# Tuning an antibody against a plant ACT domain-containing protein

The target, an ACT domain-containing protein from Brassicaceae: MSFLGEMGNYSERSSSLLPKLSIYSRDSTIEMNLIMDLNMKRVMLHELVSVFEEEGAQVINANLQNLNDRMIIYTIVGQAIICRIGIDPSRIEERVRDLIF

The starting antibody Fv: VH: EVQLQESGPGLVKPSETLSLTCTVSGDSVSEYRWNWIRQPPGRALEWMGYISYSGKTYYSLSLRSRITISRDTSKNQYSLRLSSVTAADTAMYYCALRVLRLSGLGYWGQGTTVTVSS VL: DIVLTQSPSSLSASVGDRVTITCRASESIIKKGNNWLHWFQQKPGKAPKLLIYLADDLQSGVPSRFSGSGSGTDFTLTISSLQPEDFATYYCQQSKSSLLTFGQGTKLEIK

In silico complex, binder last:
Amino acid sequence: MSFLGEMGNYSERSSSLLPKLSIYSRDSTIEMNLIMDLNMKRVMLHELVSVFEEEGAQVINANLQNLNDRMIIYTIVGQAIICRIGIDPSRIEERVRDLIF
Amino acid sequence: EVQLQESGPGLVKPSETLSLTCTVSGDSVSEYRWNWIRQPPGRALEWMGYISYSGKTYYSLSLRSRITISRDTSKNQYSLRLSSVTAADTAMYYCALRVLRLSGLGYWGQGTTVTVSS
Amino acid sequence: DIVLTQSPSSLSASVGDRVTITCRASESIIKKGNNWLHWFQQKPGKAPKLLIYLADDLQSGVPSRFSGSGSGTDFTLTISSLQPEDFATYYCQQSKSSLLTFGQGTKLEIK
């Protein structure tokens, strides 16, 4: 079950609180997906990108897309600058959550 | 939607520990920032502390030596313990939620009164 | 601790009046481009209700007669045309610090 498949069903599952944050890491790659309310004050994409870069992840994709008239998704894919050292997904998640929550 | 409900004993003896629980429905206690606020009768609101999504706790300077906030994810609850209570701790106690850093305390319980009396 | 001082402590006004309540912070509460000041309404026997967040953003479901303004240390809550249901106590609250604080409150009575 892909993350996008799960995100596509979000509005059907619940009208629970936004935002929703998902962080997935595999090998030296980390992917962040963040759904936020379009009508609320929101963290800027460049602030999230900065967290990745400061934690040693080179951002290879960063995108903002409306899911519908109430929701926007941020997608950031980062790759470890030094593959042998890697990246700390828990540290990135903590810093991202500090910007949002 | 998200609802918060305070529960616990309404009467606590001096020098004992005040213990309250906030039961959360509609979302997970492992997310966001979960607060305790109190209000002595006829007086101003006083922020006591919160527990964040990471499990870190933050306490007001005046209470930090006596307060513990914790959570139980299996019951979707978070709790307040205030030790060595006196009559000054008599108040209405509220649980409250801040979802976004770029927002405020948007969700509140209805409150529960705690009286400290012999 | 960041101290918030509200003025006046109480006031009386008539339906239809424009009402202003001020909040002064003991230090600037600007951080990363935001004013971390919030306004609450509390009616007797009820939990507080968030009205305004980040100084001037209106909370969902709050009537547009409520507005917030100010920056740095000096903030104002305005009710453009007072209604009977606006009888309440109003609090400012800061979240610049991880140690949150409230103002002492302003009691609004309607004549």

The site combines a loop carrying L17 and P19, the adjacent strand residue K20, another loop carrying M40 and K41, and the helix through R97–I100 that leads to the terminal F101. Target residues have no prefix, while H: and L: mark the antibody's heavy and light chains, each numbered sequentially. All structures and effects on binding here are a prediction model's presumably sensible estimates, and none was measured.

Each round modifies the best design so far, initially the starting antibody, and is compared with it.

## Around L17 and the terminal helix

H:Y107, in CDR-H3, rests against L17. Can H:Y107I do the same job?

The mutant is predicted to bind much worse, and the model cannot place it reliably. Isoleucine is hydrophobic too, but its short, branched shape probably cannot replace a broad ring against L17.

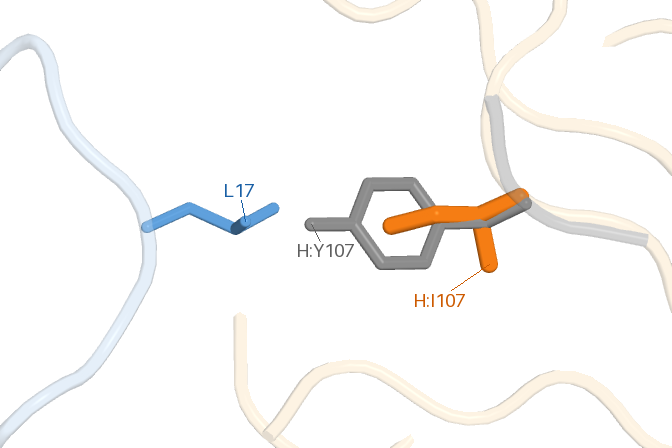
H:Y107I near L17, overlaid on the earlier pose, with the old side chain gray, the new one orange and target residues blue. Here and below, any dashes link polar atoms that lie close in one sampled model; the discussion ignores those that don't recur across predictions.

In CDR-H1, H:Y32 touches both L17 and F101. What does H:Y32I do?

It is predicted to weaken binding greatly, leaving no dependable pose. The tyrosine links distant parts of the target sequence, a span isoleucine may be unable to cover.

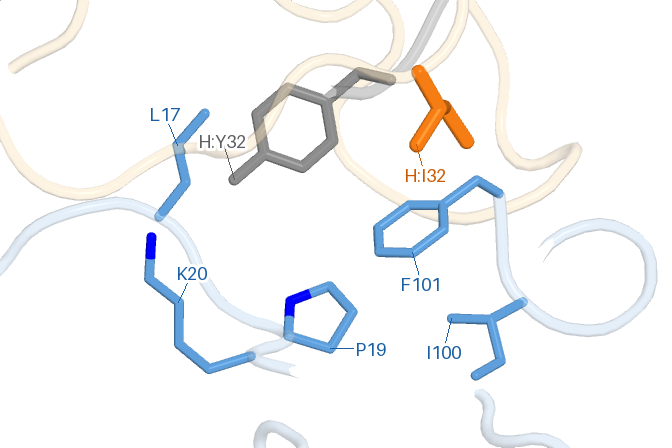
H:Y32I overlaid on the earlier pose, with L17, P19, K20 and F101.

H:Y53, in CDR-H2, lies against R97 and F101 and hydrogen-bonds to D98, including its backbone. How does H:Y53N fare?

This design is predicted to bind worse, and its placement is uncertain. Asparagine can form hydrogen bonds, but it likely lacks the reach and flat surface needed along the helix.

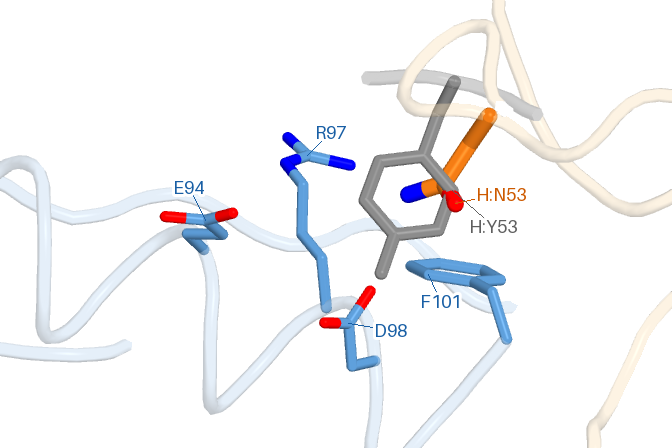
H:Y53N beside E94, R97, D98 and F101.

In CDR-H3, H:R101 contacts L99 and F101 and hydrogen-bonds to the backbone from D98 to I100, while H:L102 leans on K41 and R42. With H:Y53 still facing the helix, what follows from H:Y53F + H:R101V + H:L102N?

Together they are predicted to weaken binding sharply, and no trustworthy pose emerges. Removing a hydroxyl, a charge and hydrophobic surface at once may cost too much, though no single mutation can be blamed.

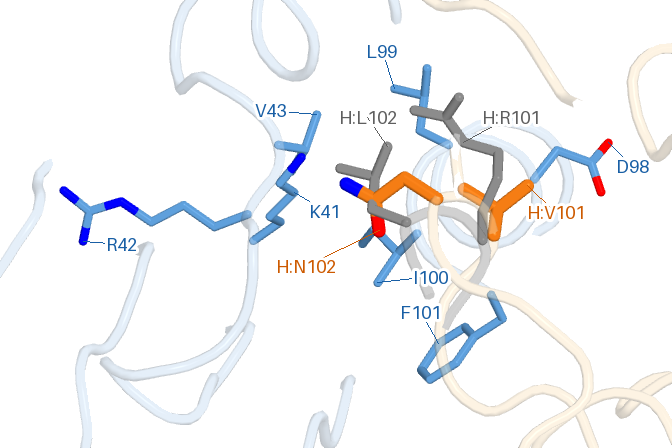
H:R101V + H:L102N with K41–V43 and D98–F101.

Back at the tyrosine between L17 and F101, what happens with the much smaller replacement H:Y32A?

The result is predicted to bind far worse, again without a settled pose. A methyl group presumably leaves the ring's space empty. The starting antibody remains the best design so far.

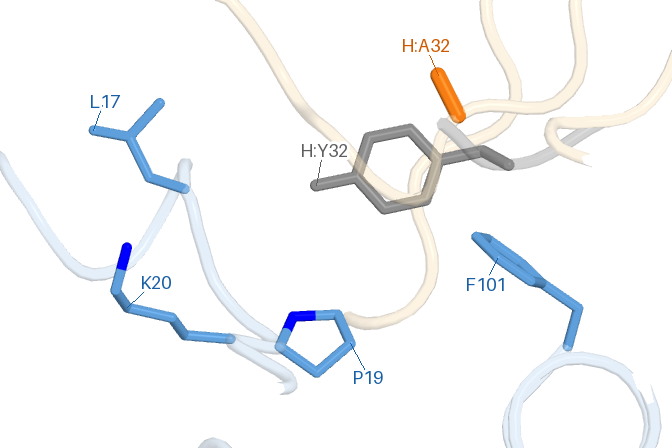
H:Y32A with L17, P19, K20 and F101.

H:Y53 and H:R101 hold the helix, and L:D57, in CDR-L2, forms a salt bridge with K41. What about H:Y53F + H:R101V + L:D57S?

The combination is predicted to bind better, and all three mutations are carried forward. The pose shifts: H:F53 lies against E94 and R97, and H:V101 against L99, I100 and F101, keeping the main-chain hydrogen bond to I100. L:S57 hydrogen-bonds to K41, and H:R33 gains a salt bridge to D98.

A compact hydrophobic residue may suit the helix end, but the credit cannot be divided. The earlier triple mutant shared both H:Y53F and H:R101V, so their effect apparently depends on the accompanying mutation.

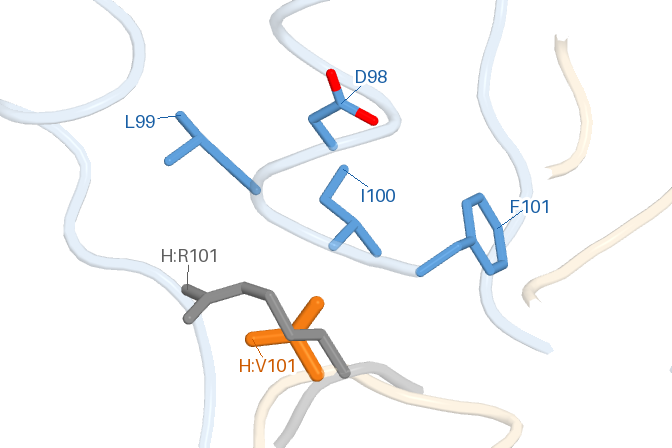
H:R101V beside D98, L99, I100 and F101.

## The M40–K41 loop and its neighbours

H:L102 sits against the positively charged K41 and R42. How does H:L102D change things?

It is predicted to weaken binding severely, and the complex has no convincing pose. Opposite charges do not guarantee a salt bridge. Aspartate may pay to shed its water without reaching either partner, although no contacts are available to confirm this.

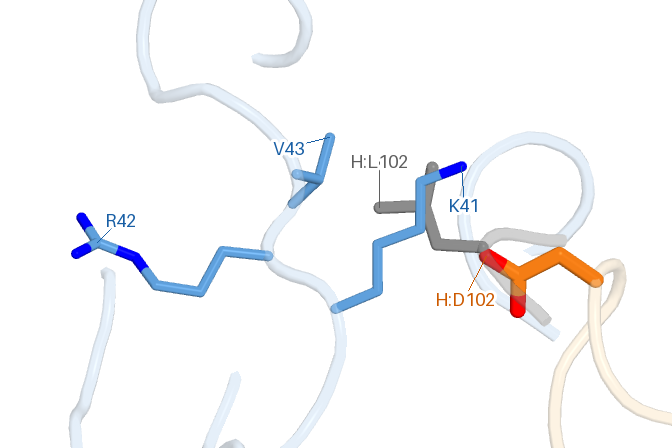
H:L102D near K41, R42 and V43.

L:Y53, in CDR-L2, only grazes M40. What is the effect of L:Y53L?

The variant is predicted to bind much worse and cannot be positioned with confidence. So faint a contact does not explain this; perhaps the ring supports the neighbouring antibody loops.

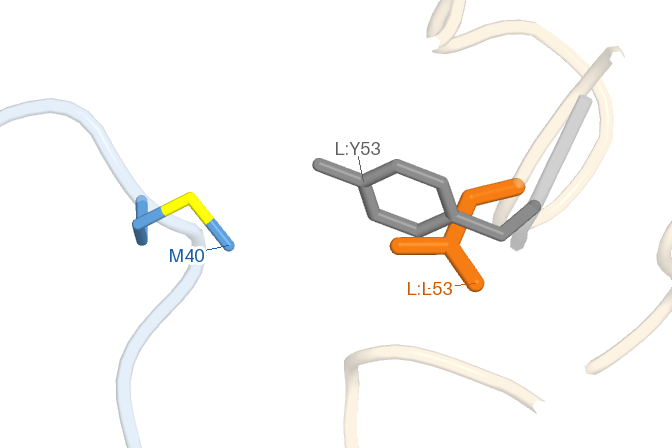
L:Y53L overlaid on the earlier pose, with M40.

In the current pose, H:L100 of CDR-H3 touches P19 and F101. What comes of H:L100M?

This mutation is predicted to strengthen binding and is kept. Methionine touches P19, M36 and M40, suggesting that a longer, flexible chain fits this hydrophobic patch better. H:V2, H:D27 and H:Y32 also regain contact with L17. The gain comes despite losing the H:R33–D98 salt bridge, the H:F53–E94 contact and the L:S57–K41 hydrogen bond.

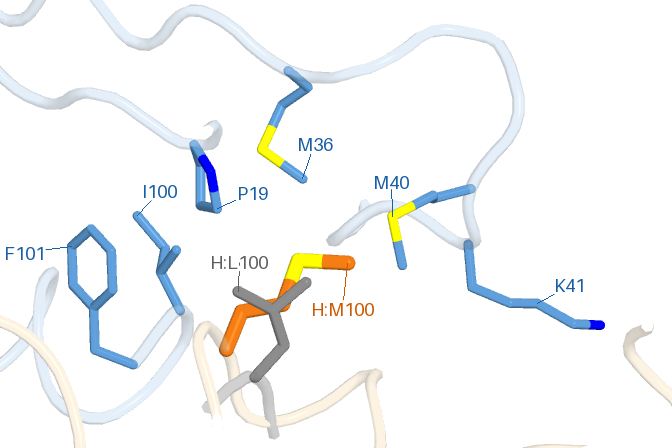
H:L100M among P19, M36, M40 and F101.

On either side of that methionine, H:V99 touches L17 and H:L102 touches K41 and R42. How does H:V99L + H:L102N turn out?

The pair is predicted to bind better and joins the best design so far. H:L99 reaches both L17 and M40, while H:N102 retains only K41. H:Y32 now rests on P19 and hydrogen-bonds to the backbone of L17 and P19, although H:R33 no longer lies against F101.

The larger leucine may help seat the L17 loop, but neither mutation is tested alone. Position H:102 evidently accepts a neutral polar residue in this setting.

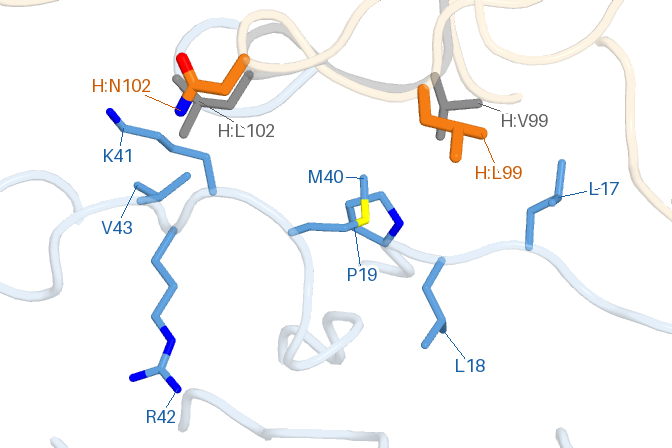
H:V99L + H:L102N with L17–P19 and M40–V43.

## The light chain and CDR-H1

L:L100, in CDR-L3, has no lasting contact with the target. What does L:L100Y bring?

It is predicted to weaken binding substantially. The tyrosine also stays off the target, yet H:Y32 loses its backbone hydrogen bonds and its contact with P19. H:F53 and H:K56 engage E94 instead. The added bulk may disturb the heavy-chain loops indirectly.

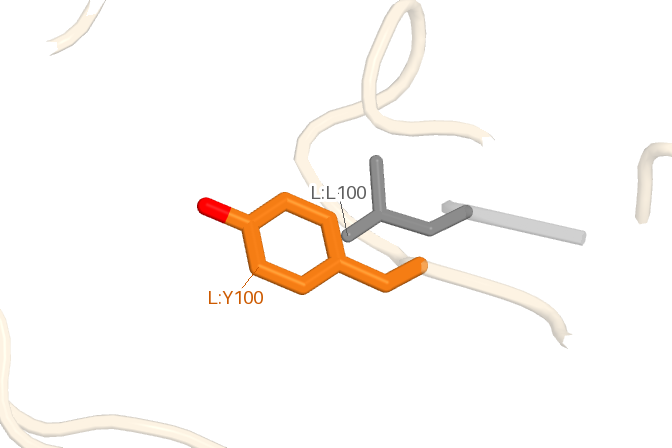
Close-up of L:L100Y, with no target residue near enough to draw.

H:D27, in CDR-H1, touches L17, hydrogen-bonds to its backbone and forms a salt bridge with K20. How does H:D27E, which keeps the charge, compare?

Glutamate here is predicted to bind far worse. Only its salt bridge survives, and H:Y32 loses its hold on L17 and its packing against P19. A regained L:S57–K41 hydrogen bond does not compensate. The extra methylene probably spoils a spacing that lets aspartate serve both L17 and K20.

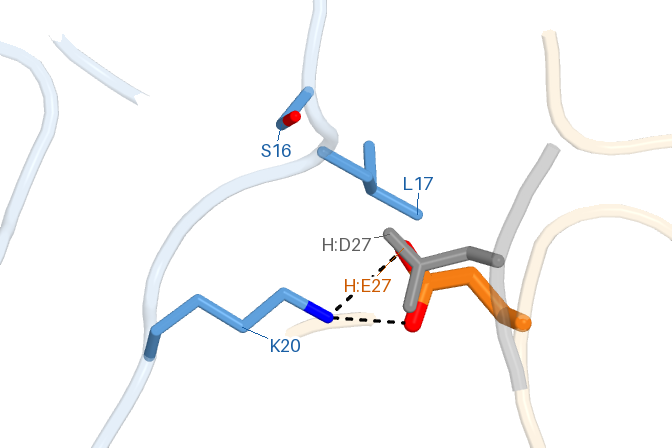
H:D27E beside S16, L17 and K20.

The framework residue L:W36 makes no persistent contact with the target. What should be expected of L:W36Y?

This change is predicted to strengthen binding, so it stays. Tyrosine makes no persistent contact either, and the interface offers no explanation. A smaller ring might adjust packing within the antibody.

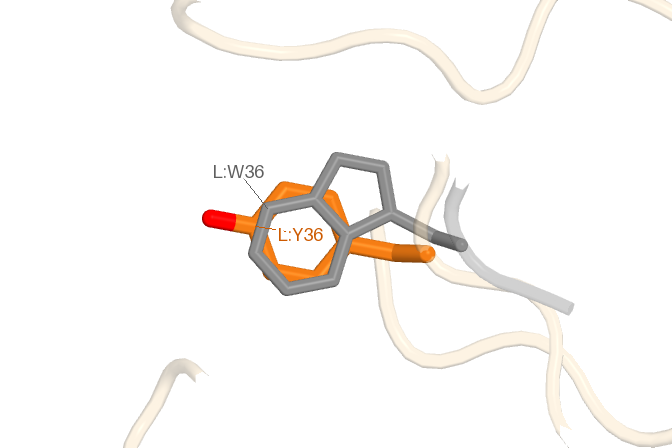
Close-up of L:W36Y, with no target residue in drawing range.

H:E31, in CDR-H1, forms a salt bridge with R97. What happens with H:E31M?

The mutant is predicted to bind much worse. Methionine merely brushes R97 and F101, and both H:D27 and H:Y32 lose their hydrogen bonds to the L17 backbone. H:Y32 also leaves L18, while H:R33 gains packing with F101 and H:F53 with D98. The salt bridge probably helps keep the whole of CDR-H1 aligned.

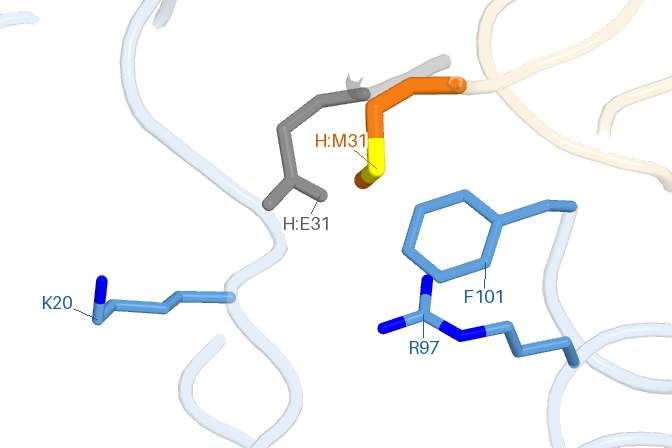
H:E31M with K20, R97 and F101.

## CDR-H3 against the helix end and the L17 loop

H:V101 nestles against I100 and F101, with a main-chain hydrogen bond to I100. How does H:V101S perform?

It is predicted to weaken binding. Serine keeps that bond and adds hydrogen bonds to the backbone of L99 and I100, and H:R33 settles against F101. However, valine's packing is gone, which suggests that hydrophobic cover is worth more here than extra polar contacts.

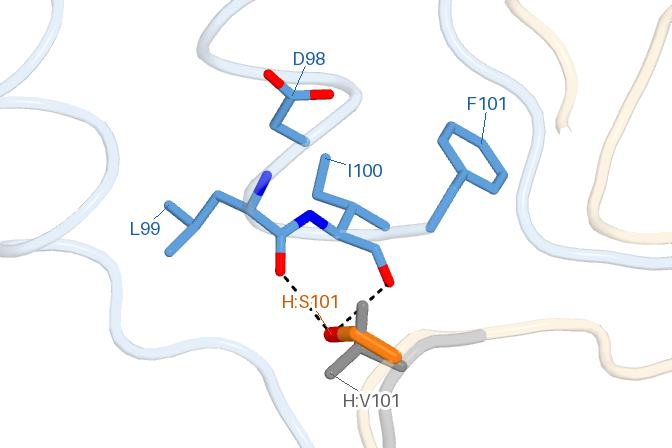
H:V101S beside D98, L99, I100 and F101.

H:Y32 now contacts L17 through K20 as well as F101, H:L99 touches L17, and L:L54, in CDR-L2, rests on K41. What results from H:Y32S + H:L99W + L:L54T?

This design is predicted to bind worse and is set aside. H:S32 scarcely reaches F101, but H:W99 takes over much of the tyrosine's role, touching L17, L18, K20 and F101 and hydrogen-bonding to the backbone of L18 and P19. L:T54 hydrogen-bonds to K41, H:R33 engages D98 and F101, and H:F53 meets D98, while H:M100 loses M36.

Tryptophan may partly replace the missing ring at the cost of displacing the methionine, though the individual effects cannot be separated.

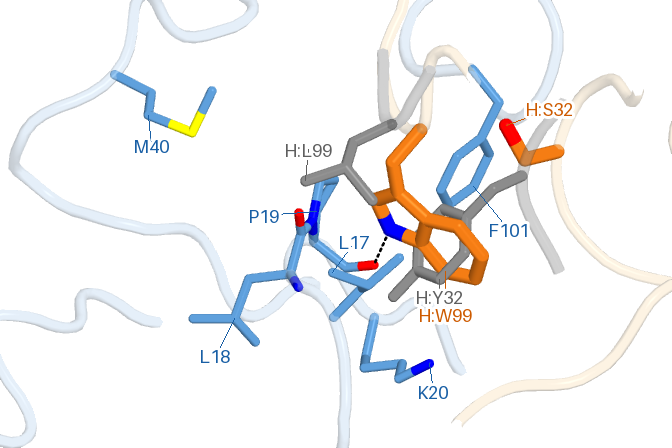
H:L99W + H:Y32S with L17–K20, M40 and F101.

## The resulting design

The best design overall carries H:Y53F + H:V99L + H:L100M + H:R101V + H:L102N + L:W36Y + L:D57S. It is predicted to bind far better than the starting antibody, with a confidently modelled interface.

Its sequence: VH: EVQLQESGPGLVKPSETLSLTCTVSGDSVSEYRWNWIRQPPGRALEWMGYISFSGKTYYSLSLRSRITISRDTSKNQYSLRLSSVTAADTAMYYCALRLMVNSGLGYWGQGTTVTVSS VL: DIVLTQSPSSLSASVGDRVTITCRASESIIKKGNNYLHWFQQKPGKAPKLLIYLADSLQSGVPSRFSGSGSGTDFTLTISSLQPEDFATYYCQQSKSSLLTFGQGTKLEIK

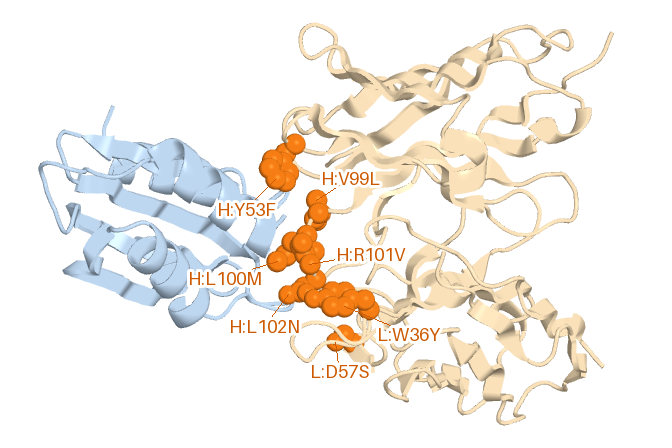
The whole complex, with the target pale blue, the binder pale orange and side chains that differ from the start as orange spheres.

## What this target wants

The predictions favor a binder that holds the L17 loop and the terminal helix together. Tyrosine at H:32 bridges L17–K20 and F101, supported around L17 by H:V2, H:L99 and the ring of H:Y107. Acidic residues flank it: a short aspartate at H:27 for K20 and the L17 backbone, and glutamate at H:31 for R97.

Elsewhere they favor hydrophobic fit, with methionine at H:100 for P19, M36 and M40, valine at H:101 for I100 and F101, and an aromatic ring at H:53 for R97 and F101. Beside K41, the neutral H:N102 and L:L54 suffice.

The predictions argue against replacing the rings at H:32, H:53, H:107 or L:53 with non-aromatic residues, lengthening H:D27, removing the charge at H:31, or placing serine at H:101 or aspartate at H:102. Positions off the target matter too: tyrosine is favored at L:36 and disfavored at L:100.